The binding site on beta-galactosidase posed a problem of mixed chemistry. Its largely helical surface set leucine, valine, isoleucine and tyrosine side chains among histidines, arginines and acidic residues. An antibody Fv had to cover the nonpolar groups without depriving their polar neighbours of hydrogen-bond partners.

Target sequence: MAKMSAKEMSLRAIELYYEGKHDELETILDALRERAPKTHRRTVEHLDSIIHDNAMLDVIGEIELW

Starting Fv: VH: QVQLQESGPGLVKPSETLSLTCTVSGGSMISVLNSWGWIRQPPGKGLEWIGSISSYGFTYYNPSLKSRVTISVDTSKNQFSLKMNSMTAADTAVYYCARIEVPPPTSRFQRGRLYFAYWGQGTLVTVSS VL: QSALTQPPSVSGAPGQRVAISCTGSSANIGAGYDVHWYQQLPRTAPKLLIYGNSNRASGVPDRFSGSQSGTSASLVITGLQPEDEADYFCQSYDSSLRADVFGTGTKVTVL

Residues are numbered sequentially along each chain, not by an antibody convention. All structures and effects on binding were computed predictions, and none was measured.

The starting design, which served as the first lead, met the target through its three heavy-chain complementarity-determining regions (CDRs). CDR-H1 lay near target Leu25 and Glu26, CDR-H2 followed the target helix from His40 to His52, and CDR-H3 reached both target Tyr17 and the region around Ile51.

## Mutant 1: heavy-chain Pro104Leu/Arg111Leu

The predicted grip of the Pro104Leu/Arg111Leu mutant on the target loosened. In CDR-H3, Pro104 had rested against target His22, while Arg111 had contacted target His52 and Asp53 and formed backbone hydrogen bonds with Ile51 and Asp53. Both leucines only grazed the target, the pose shifted, and heavy-chain Gln110 left target Ile50 and Ile51. Backbone bonds can thus be lost through side-chain changes, here probably because the loop sat differently.

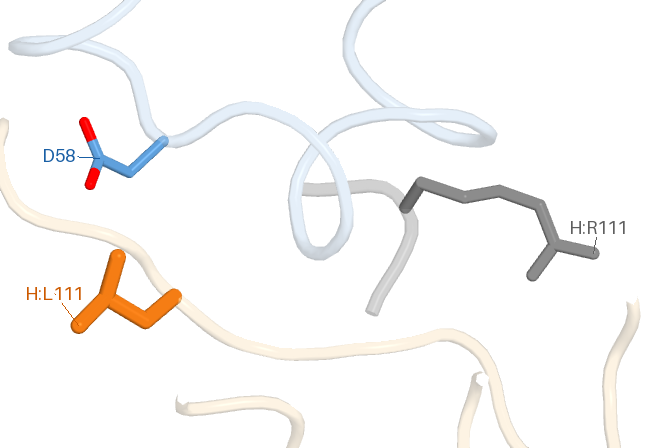
Heavy-chain Arg111Leu is shown with target Asp58, the old binder laid onto the new pose, with the old side chain gray, the new one orange and the target residue blue. In every panel, a dashed line is a polar contact in that particular model; a bond that most other predictions lack is treated as absent in the text.

## Mutant 2: heavy-chain Ser31Leu/Tyr56Phe

Predicted affinity following Ser31Leu/Tyr56Phe decreased sharply relative to the current lead. Ser31 of CDR-H1 had hydrogen-bonded to target Glu26. Tyr56 of CDR-H2 had lain against target His40 and Val44, its backbone bonded to Arg41. The mutant could not be placed reliably, so its contacts were unknown. Leucine cannot reproduce the hydrogen bond of a serine hydroxyl, which suggested one cause, but the two substitutions were not separated.

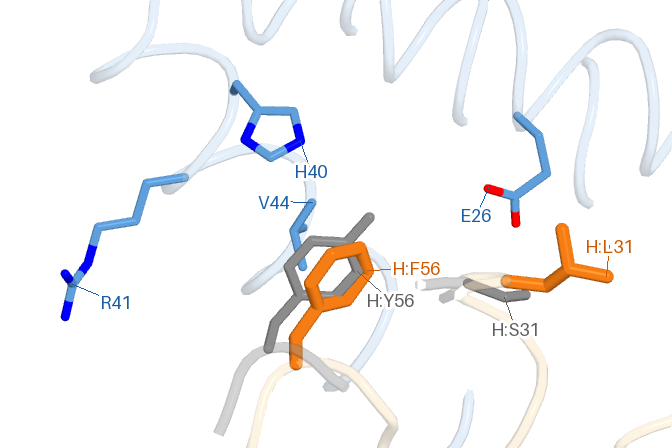
Heavy-chain Ser31Leu and Tyr56Phe are shown with target Glu26, His40, Arg41 and Val44.

## Mutant 3: heavy-chain Leu33Tyr/Tyr56Leu

Given Leu33Tyr/Tyr56Leu, the binder was expected to bind far worse. Leu33 of CDR-H1 had fitted against target Tyr17, His22 and Leu25, and no trustworthy pose emerged for the mutant. Tyrosine may have been too bulky for that space, while leucine at heavy-chain position 56 lacked the flat ring of the residue it replaced.

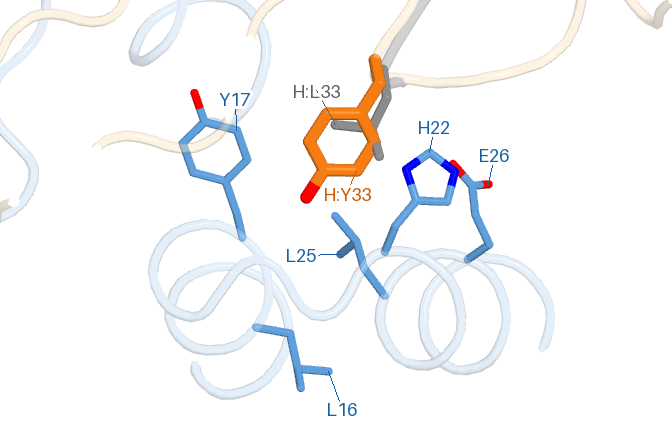
Heavy-chain Leu33Tyr is shown with target Leu16, Tyr17, His22, Leu25 and Glu26.

## Mutant 4: heavy-chain Tyr56Ser/Phe58Lys

Altered by Tyr56Ser/Phe58Lys, the binder was predicted to bind less strongly. Phe58 of CDR-H2 had covered target Arg41, Glu45 and Asp48. In place of the two rings' packing, the new serine hydrogen-bonded to target Asp48 and the lysine formed a salt bridge with target Asp53. Heavy-chain Val32 and Tyr60 meanwhile lost their hydrogen bonds. Polar groups must shed water to pair, and the new pairs apparently did not repay what was given up.

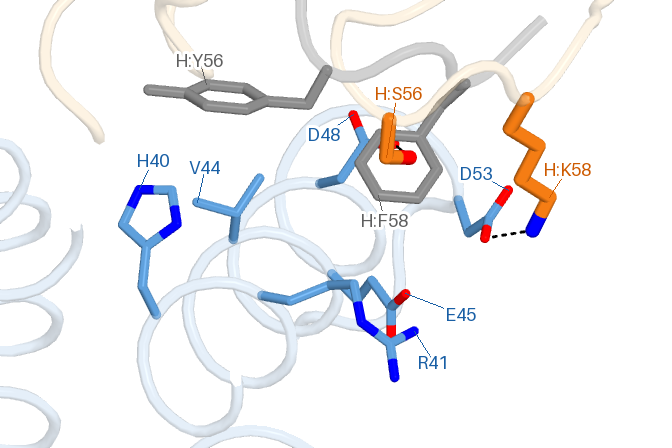
Heavy-chain Tyr56Ser and Phe58Lys are shown with target His40, Arg41, Val44, Glu45, Asp48 and Asp53.

## Mutant 5: heavy-chain Tyr56His/Phe109Met

What Tyr56His/Phe109Met did was reduce predicted binding. Of the tyrosine's target partners, histidine kept only Val44. In CDR-H3, Phe109 had brushed target Asp53, whereas methionine found no lasting partner. Heavy-chain Ser35 and Ser54 gained hydrogen bonds, but Val32, Gln110 and Arg111 of the same chain lost backbone bonds to the target. The smaller, more polar ring may have seated CDR-H2 less well.

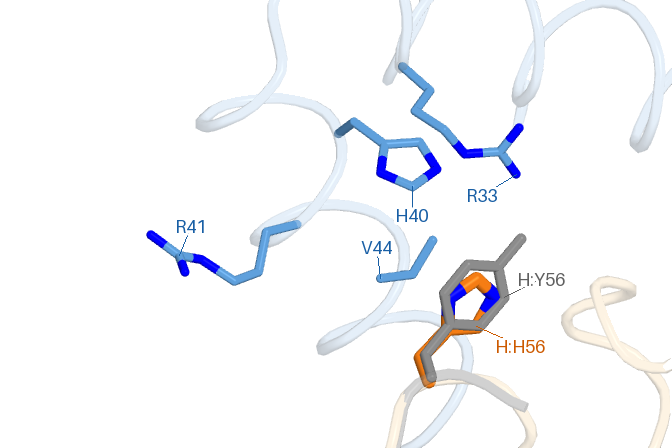
Heavy-chain Tyr56His is shown with target Arg33, His40, Arg41 and Val44.

## Mutant 6: heavy-chain Val102Arg/Phe109Ile

Introduced into the current lead, Val102Arg/Phe109Ile produced a loss in computed binding. The arginine kept valine's contact with target Ile51 and also reached Tyr17, while the isoleucine made no consistent contact. Elsewhere in CDR-H3, Arg113 and Leu114 engaged the target, but Gln110 lost its hold on target Ile50, Ile51 and Asp53. This exchange of contacts seemingly cost more than it gained.

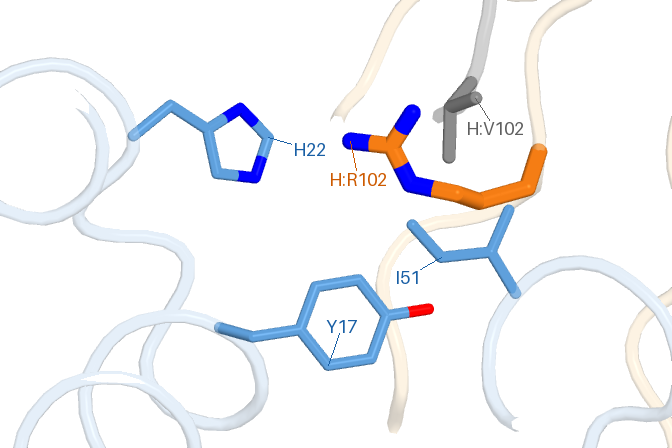
Heavy-chain Val102Arg is shown with target Tyr17, His22 and Ile51.

## Mutant 7: heavy-chain Val32Phe/Phe58Tyr

The modelled grip of the Val32Phe/Phe58Tyr mutant loosened greatly. Val32 of CDR-H1 had nestled among target Leu25, Leu29 and Leu47, with its backbone hydrogen-bonded to Glu26. The mutant's binding geometry remained uncertain. A phenyl ring plausibly overfilled this hydrophobic patch, although the hydroxyl added at heavy-chain position 58 may also have contributed.

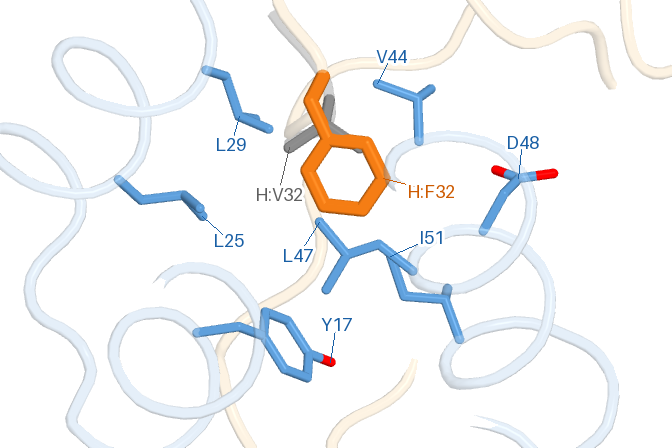
Heavy-chain Val32Phe is shown with target Tyr17, Leu25, Leu29, Val44, Leu47, Asp48 and Ile51.

## Mutant 8: heavy-chain Tyr56Arg/Tyr60Ser

With the current lead as reference, computed affinity following Tyr56Arg/Tyr60Ser decreased steeply. Tyr60 of CDR-H2 had hydrogen-bonded to target Asp48 and lain against both Asp48 and His52. No dependable complex was obtained. Serine was probably too short to serve in the same way, and the new arginine may have been repelled by target Arg41.

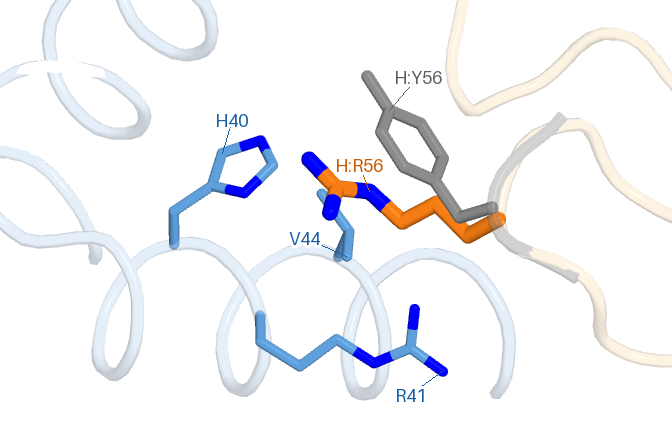
Heavy-chain Tyr56Arg is shown with target His40, Arg41 and Val44, the mutant laid onto the earlier design's pose.

## Mutant 9: heavy-chain Phe58Ile/Pro105Ile

Given Phe58Ile/Pro105Ile, the binder was expected to bind worse. Heavy-chain Ile58 retained target Glu45 and Asp48 but not Arg41, and Ile105 in CDR-H3 met target Tyr17 and Tyr18 as proline had. The pose nevertheless moved, and heavy-chain Gln110 disengaged from target Ile50, Ile51 and Asp53. Preserving nonpolar character was apparently insufficient when side-chain shape changed.

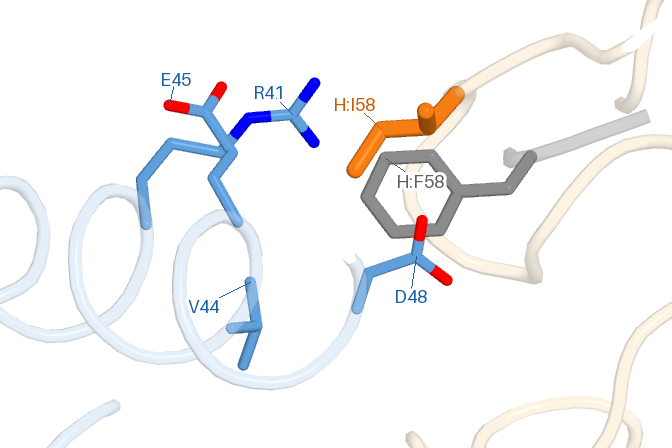
Heavy-chain Phe58Ile is shown with target Arg41, Val44, Glu45 and Asp48.

## Mutant 10: heavy-chain Leu33Val/Asn34His

Altered by Leu33Val/Asn34His, the binder was predicted to bind more strongly, and this mutant replaced the starting design as the current lead. In CDR-H1, Val33 kept leucine's contacts with target Tyr17 and His22 but no longer reached Leu25. Heavy-chain position 34 had no stable target partner before or after. The contacts did not explain the gain, though either substitution might have helped the loop adopt its bound shape.

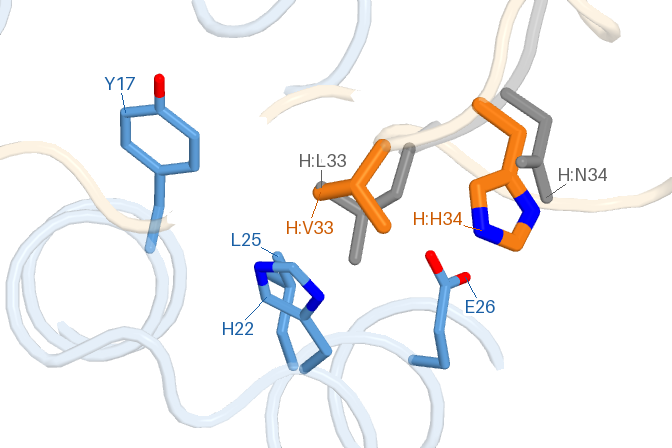
Heavy-chain Leu33Val and Asn34His are shown with target Tyr17, His22, Leu25 and Glu26.

## Mutant 11: heavy-chain Pro104Asn/Pro105Lys

The effect of Pro104Asn/Pro105Lys was to boost predicted binding, and both substitutions were carried forward. Heavy-chain Pro104 had by then only skimmed target Gly20, whereas asparagine hydrogen-bonded to target His22. The lysine gave up proline's contacts with target Tyr17 and Tyr18, but heavy-chain Thr106 settled against the latter. Proline restricts backbone rotation, so removing the pair may have let CDR-H3 reach these new contacts.

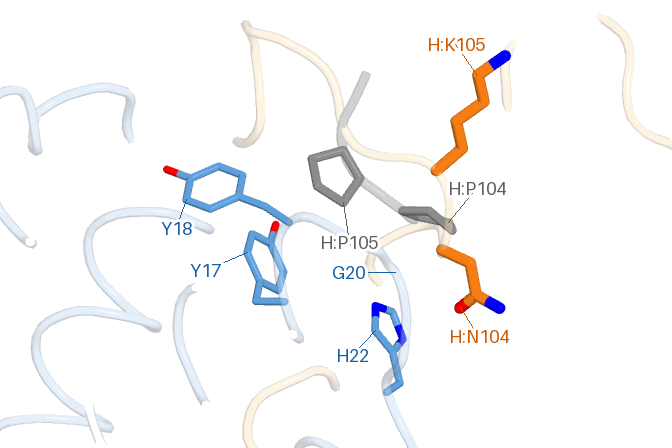
Heavy-chain Pro104Asn and Pro105Lys are shown with target Tyr17, Tyr18, Gly20 and His22.

## Mutant 12: heavy-chain Tyr56Met/Tyr60Thr

Introduced into the current lead, Tyr56Met/Tyr60Thr produced a large loss in modelled binding. The two tyrosines had spanned the target helix from His40 to His52, and without them the Fv could not be positioned with confidence. Methionine is nonpolar but flexible, and threonine carries its hydroxyl close to the backbone. The pair presumably lacked the broad faces and rigid reach of the rings.

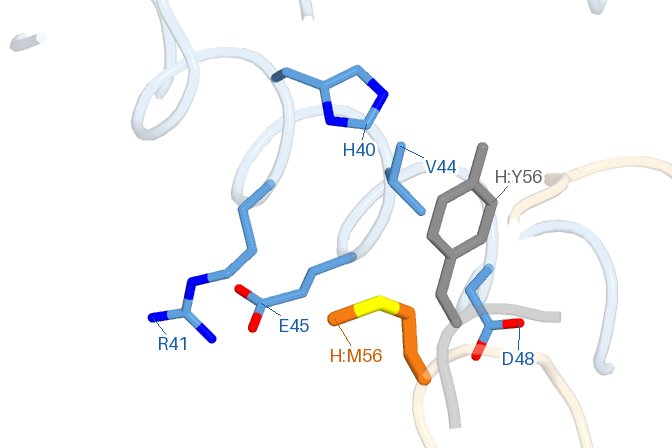
Heavy-chain Tyr56Met is shown with target His40, Arg41, Val44, Glu45 and Asp48.

## Mutant 13: heavy-chain Tyr56Glu/Tyr60Leu

The predicted grip of the Tyr56Glu/Tyr60Leu mutant loosened severely. Its pose was too uncertain to assign contacts. Glutamate could in principle have paired with target Arg41, but it also brought charge to a position that had covered target Val44. Leucine could not supply the tyrosine's hydrogen bond to target Asp48. Loss of the two rings was again a likely cause.

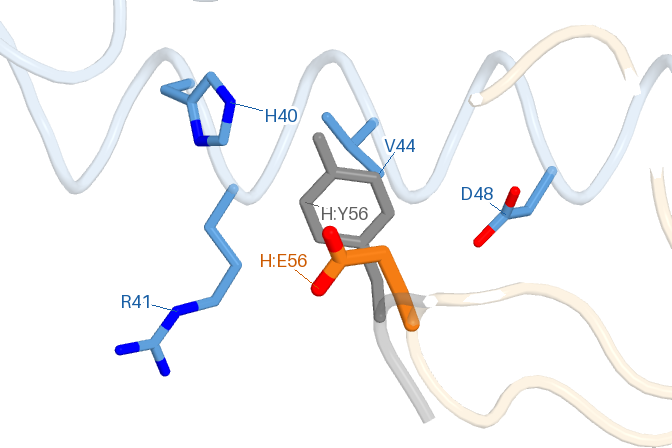
Heavy-chain Tyr56Glu is shown with target His40, Arg41, Val44 and Asp48.

## Mutant 14: heavy-chain Val32Ile/Arg108Phe

Computed affinity following Val32Ile/Arg108Phe was roughly maintained, and the current lead was kept. Isoleucine preserved valine's contacts and added target Val44 and Asp48. In CDR-H3, phenylalanine grazed target Asn54, where arginine had made no steady contact. However, heavy-chain Val33 left target Tyr17, and heavy-chain Asn104 traded its hydrogen bond to target His22 for packing against Gly20. Gains and losses appeared to cancel.

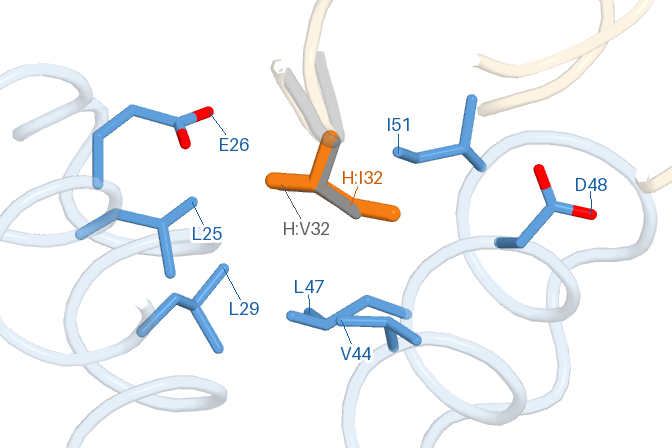
Heavy-chain Val32Ile is shown with target Leu25, Glu26, Leu29, Val44, Leu47, Asp48 and Ile51.

## Mutant 15: heavy-chain Asn104Glu/light-chain Tyr93Leu

Given heavy-chain Asn104Glu/light-chain Tyr93Leu, the binder was expected to bind better, and it became the current lead. The glutamate lay against target His22 without the asparagine's hydrogen bond. Light-chain position 93, in CDR-L3, had no persistent target contact in either form. Heavy-chain Val32, Arg108 and Leu114 gained target Val44, Tyr18 and His52, respectively, while heavy-chain Val102 and Gln110 left target Tyr17. The benefit may have come from this wider resettling, and could not be assigned to either substitution alone.

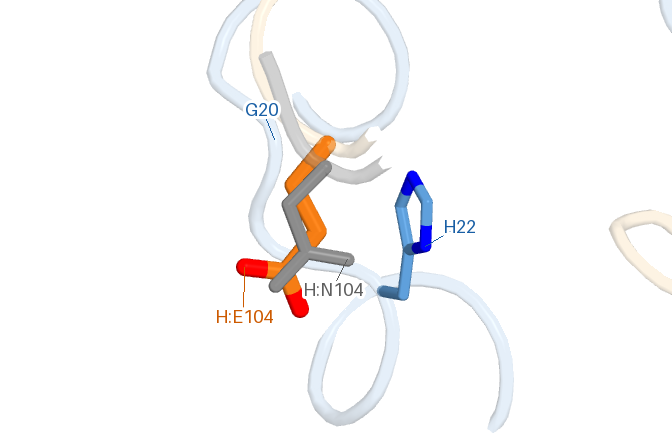
Heavy-chain Asn104Glu is shown with target Gly20 and His22.

## Mutant 16: heavy-chain Ser54Ala/Gly112Pro

Altered by Ser54Ala/Gly112Pro, the binder was predicted to bind much less strongly. Ser54 of CDR-H2 had only brushed target Asp48, and alanine lightly touched both Asp48 and His52. In CDR-H3, proline grazed target Asn54 where glycine had had no regular partner, and light-chain Ser95 met target Val59. These small changes did not account for the loss. Proline may have excluded a backbone conformation open to glycine.

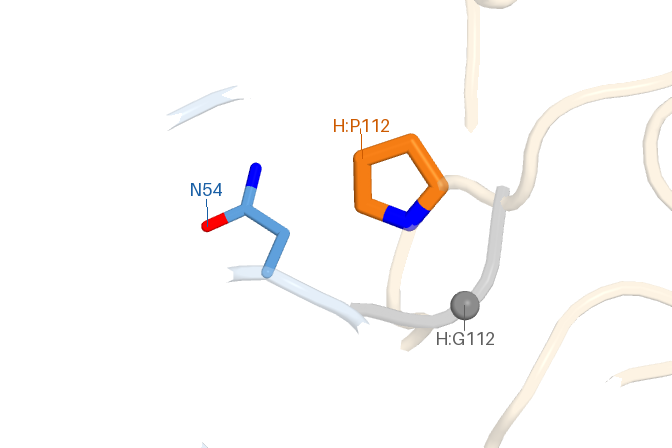
Heavy-chain Gly112Pro is shown with target Asn54, the old binder laid onto the new pose.

## Mutant 17: heavy-chain Phe58Tyr/Gly112Pro

What Phe58Tyr/Gly112Pro did was greatly reduce predicted binding. Tyrosine covered target Glu45 and Asp48 as phenylalanine had, and proline now met target Ile51. Heavy-chain Val102, Glu104 and Leu114 also gained contacts, although heavy-chain Val32 lost target Val44. The contacts therefore offered little explanation. Loop strain from proline would fit both this result and mutant 16, but Phe58Tyr had also accompanied a large loss in mutant 7.

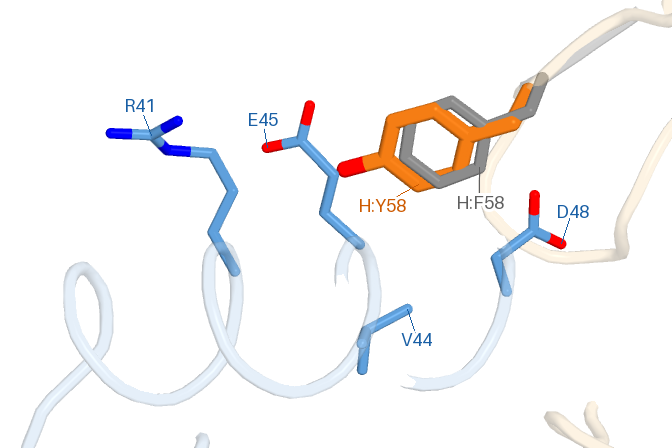
Heavy-chain Phe58Tyr is shown with target Arg41, Val44, Glu45 and Asp48.

## The resulting design

Mutant 15 was the best design overall, with a confidently modelled interface and far better predicted binding than the start. It carried heavy-chain Leu33Val/Asn34His/Pro104Glu/Pro105Lys and light-chain Tyr93Leu.

Final Fv: VH: QVQLQESGPGLVKPSETLSLTCTVSGGSMISVVHSWGWIRQPPGKGLEWIGSISSYGFTYYNPSLKSRVTISVDTSKNQFSLKMNSMTAADTAVYYCARIEVPEKTSRFQRGRLYFAYWGQGTLVTVSS VL: QSALTQPPSVSGAPGQRVAISCTGSSANIGAGYDVHWYQQLPRTAPKLLIYGNSNRASGVPDRFSGSQSGTSASLVITGLQPEDEADYFCQSLDSSLRADVFGTGTKVTVL

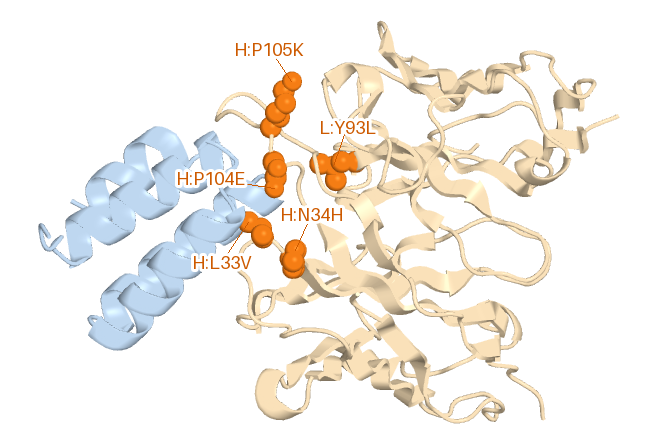
The whole final complex is shown with the target pale blue, the binder pale orange and the side chains that differ from the start as orange spheres.

Because substitutions came in pairs, preferences at single positions remained inferences. In CDR-H1, the predictions favored Ser31 as a hydrogen-bond partner for target Glu26, valine or isoleucine at position 32 against the target's leucine-rich patch, and a compact Val33 beside target Tyr17 and His22. In CDR-H2, they favored the aromatic row of Tyr56, Phe58 and Tyr60, the last hydrogen-bonded to target Asp48.

In CDR-H3, they favored a small nonpolar Val102 against target Ile51, polar or charged residues at positions 104 and 105, and glycine at 112. In that setting, heavy-chain Glu104 met target His22, heavy-chain Thr106 and Arg108 covered the target's Tyr17 and Tyr18 patch, and heavy-chain Arg111 and Leu114 reached target Ala55 and His52, respectively.

The predictions disfavored mutants that put aromatic bulk at heavy-chain positions 32 or 33, proline at 112, or branched aliphatic residues at 104 or 105. They also disfavored every mutant that altered the CDR-H2 aromatic row, even when it offered a new hydrogen bond or salt bridge in exchange.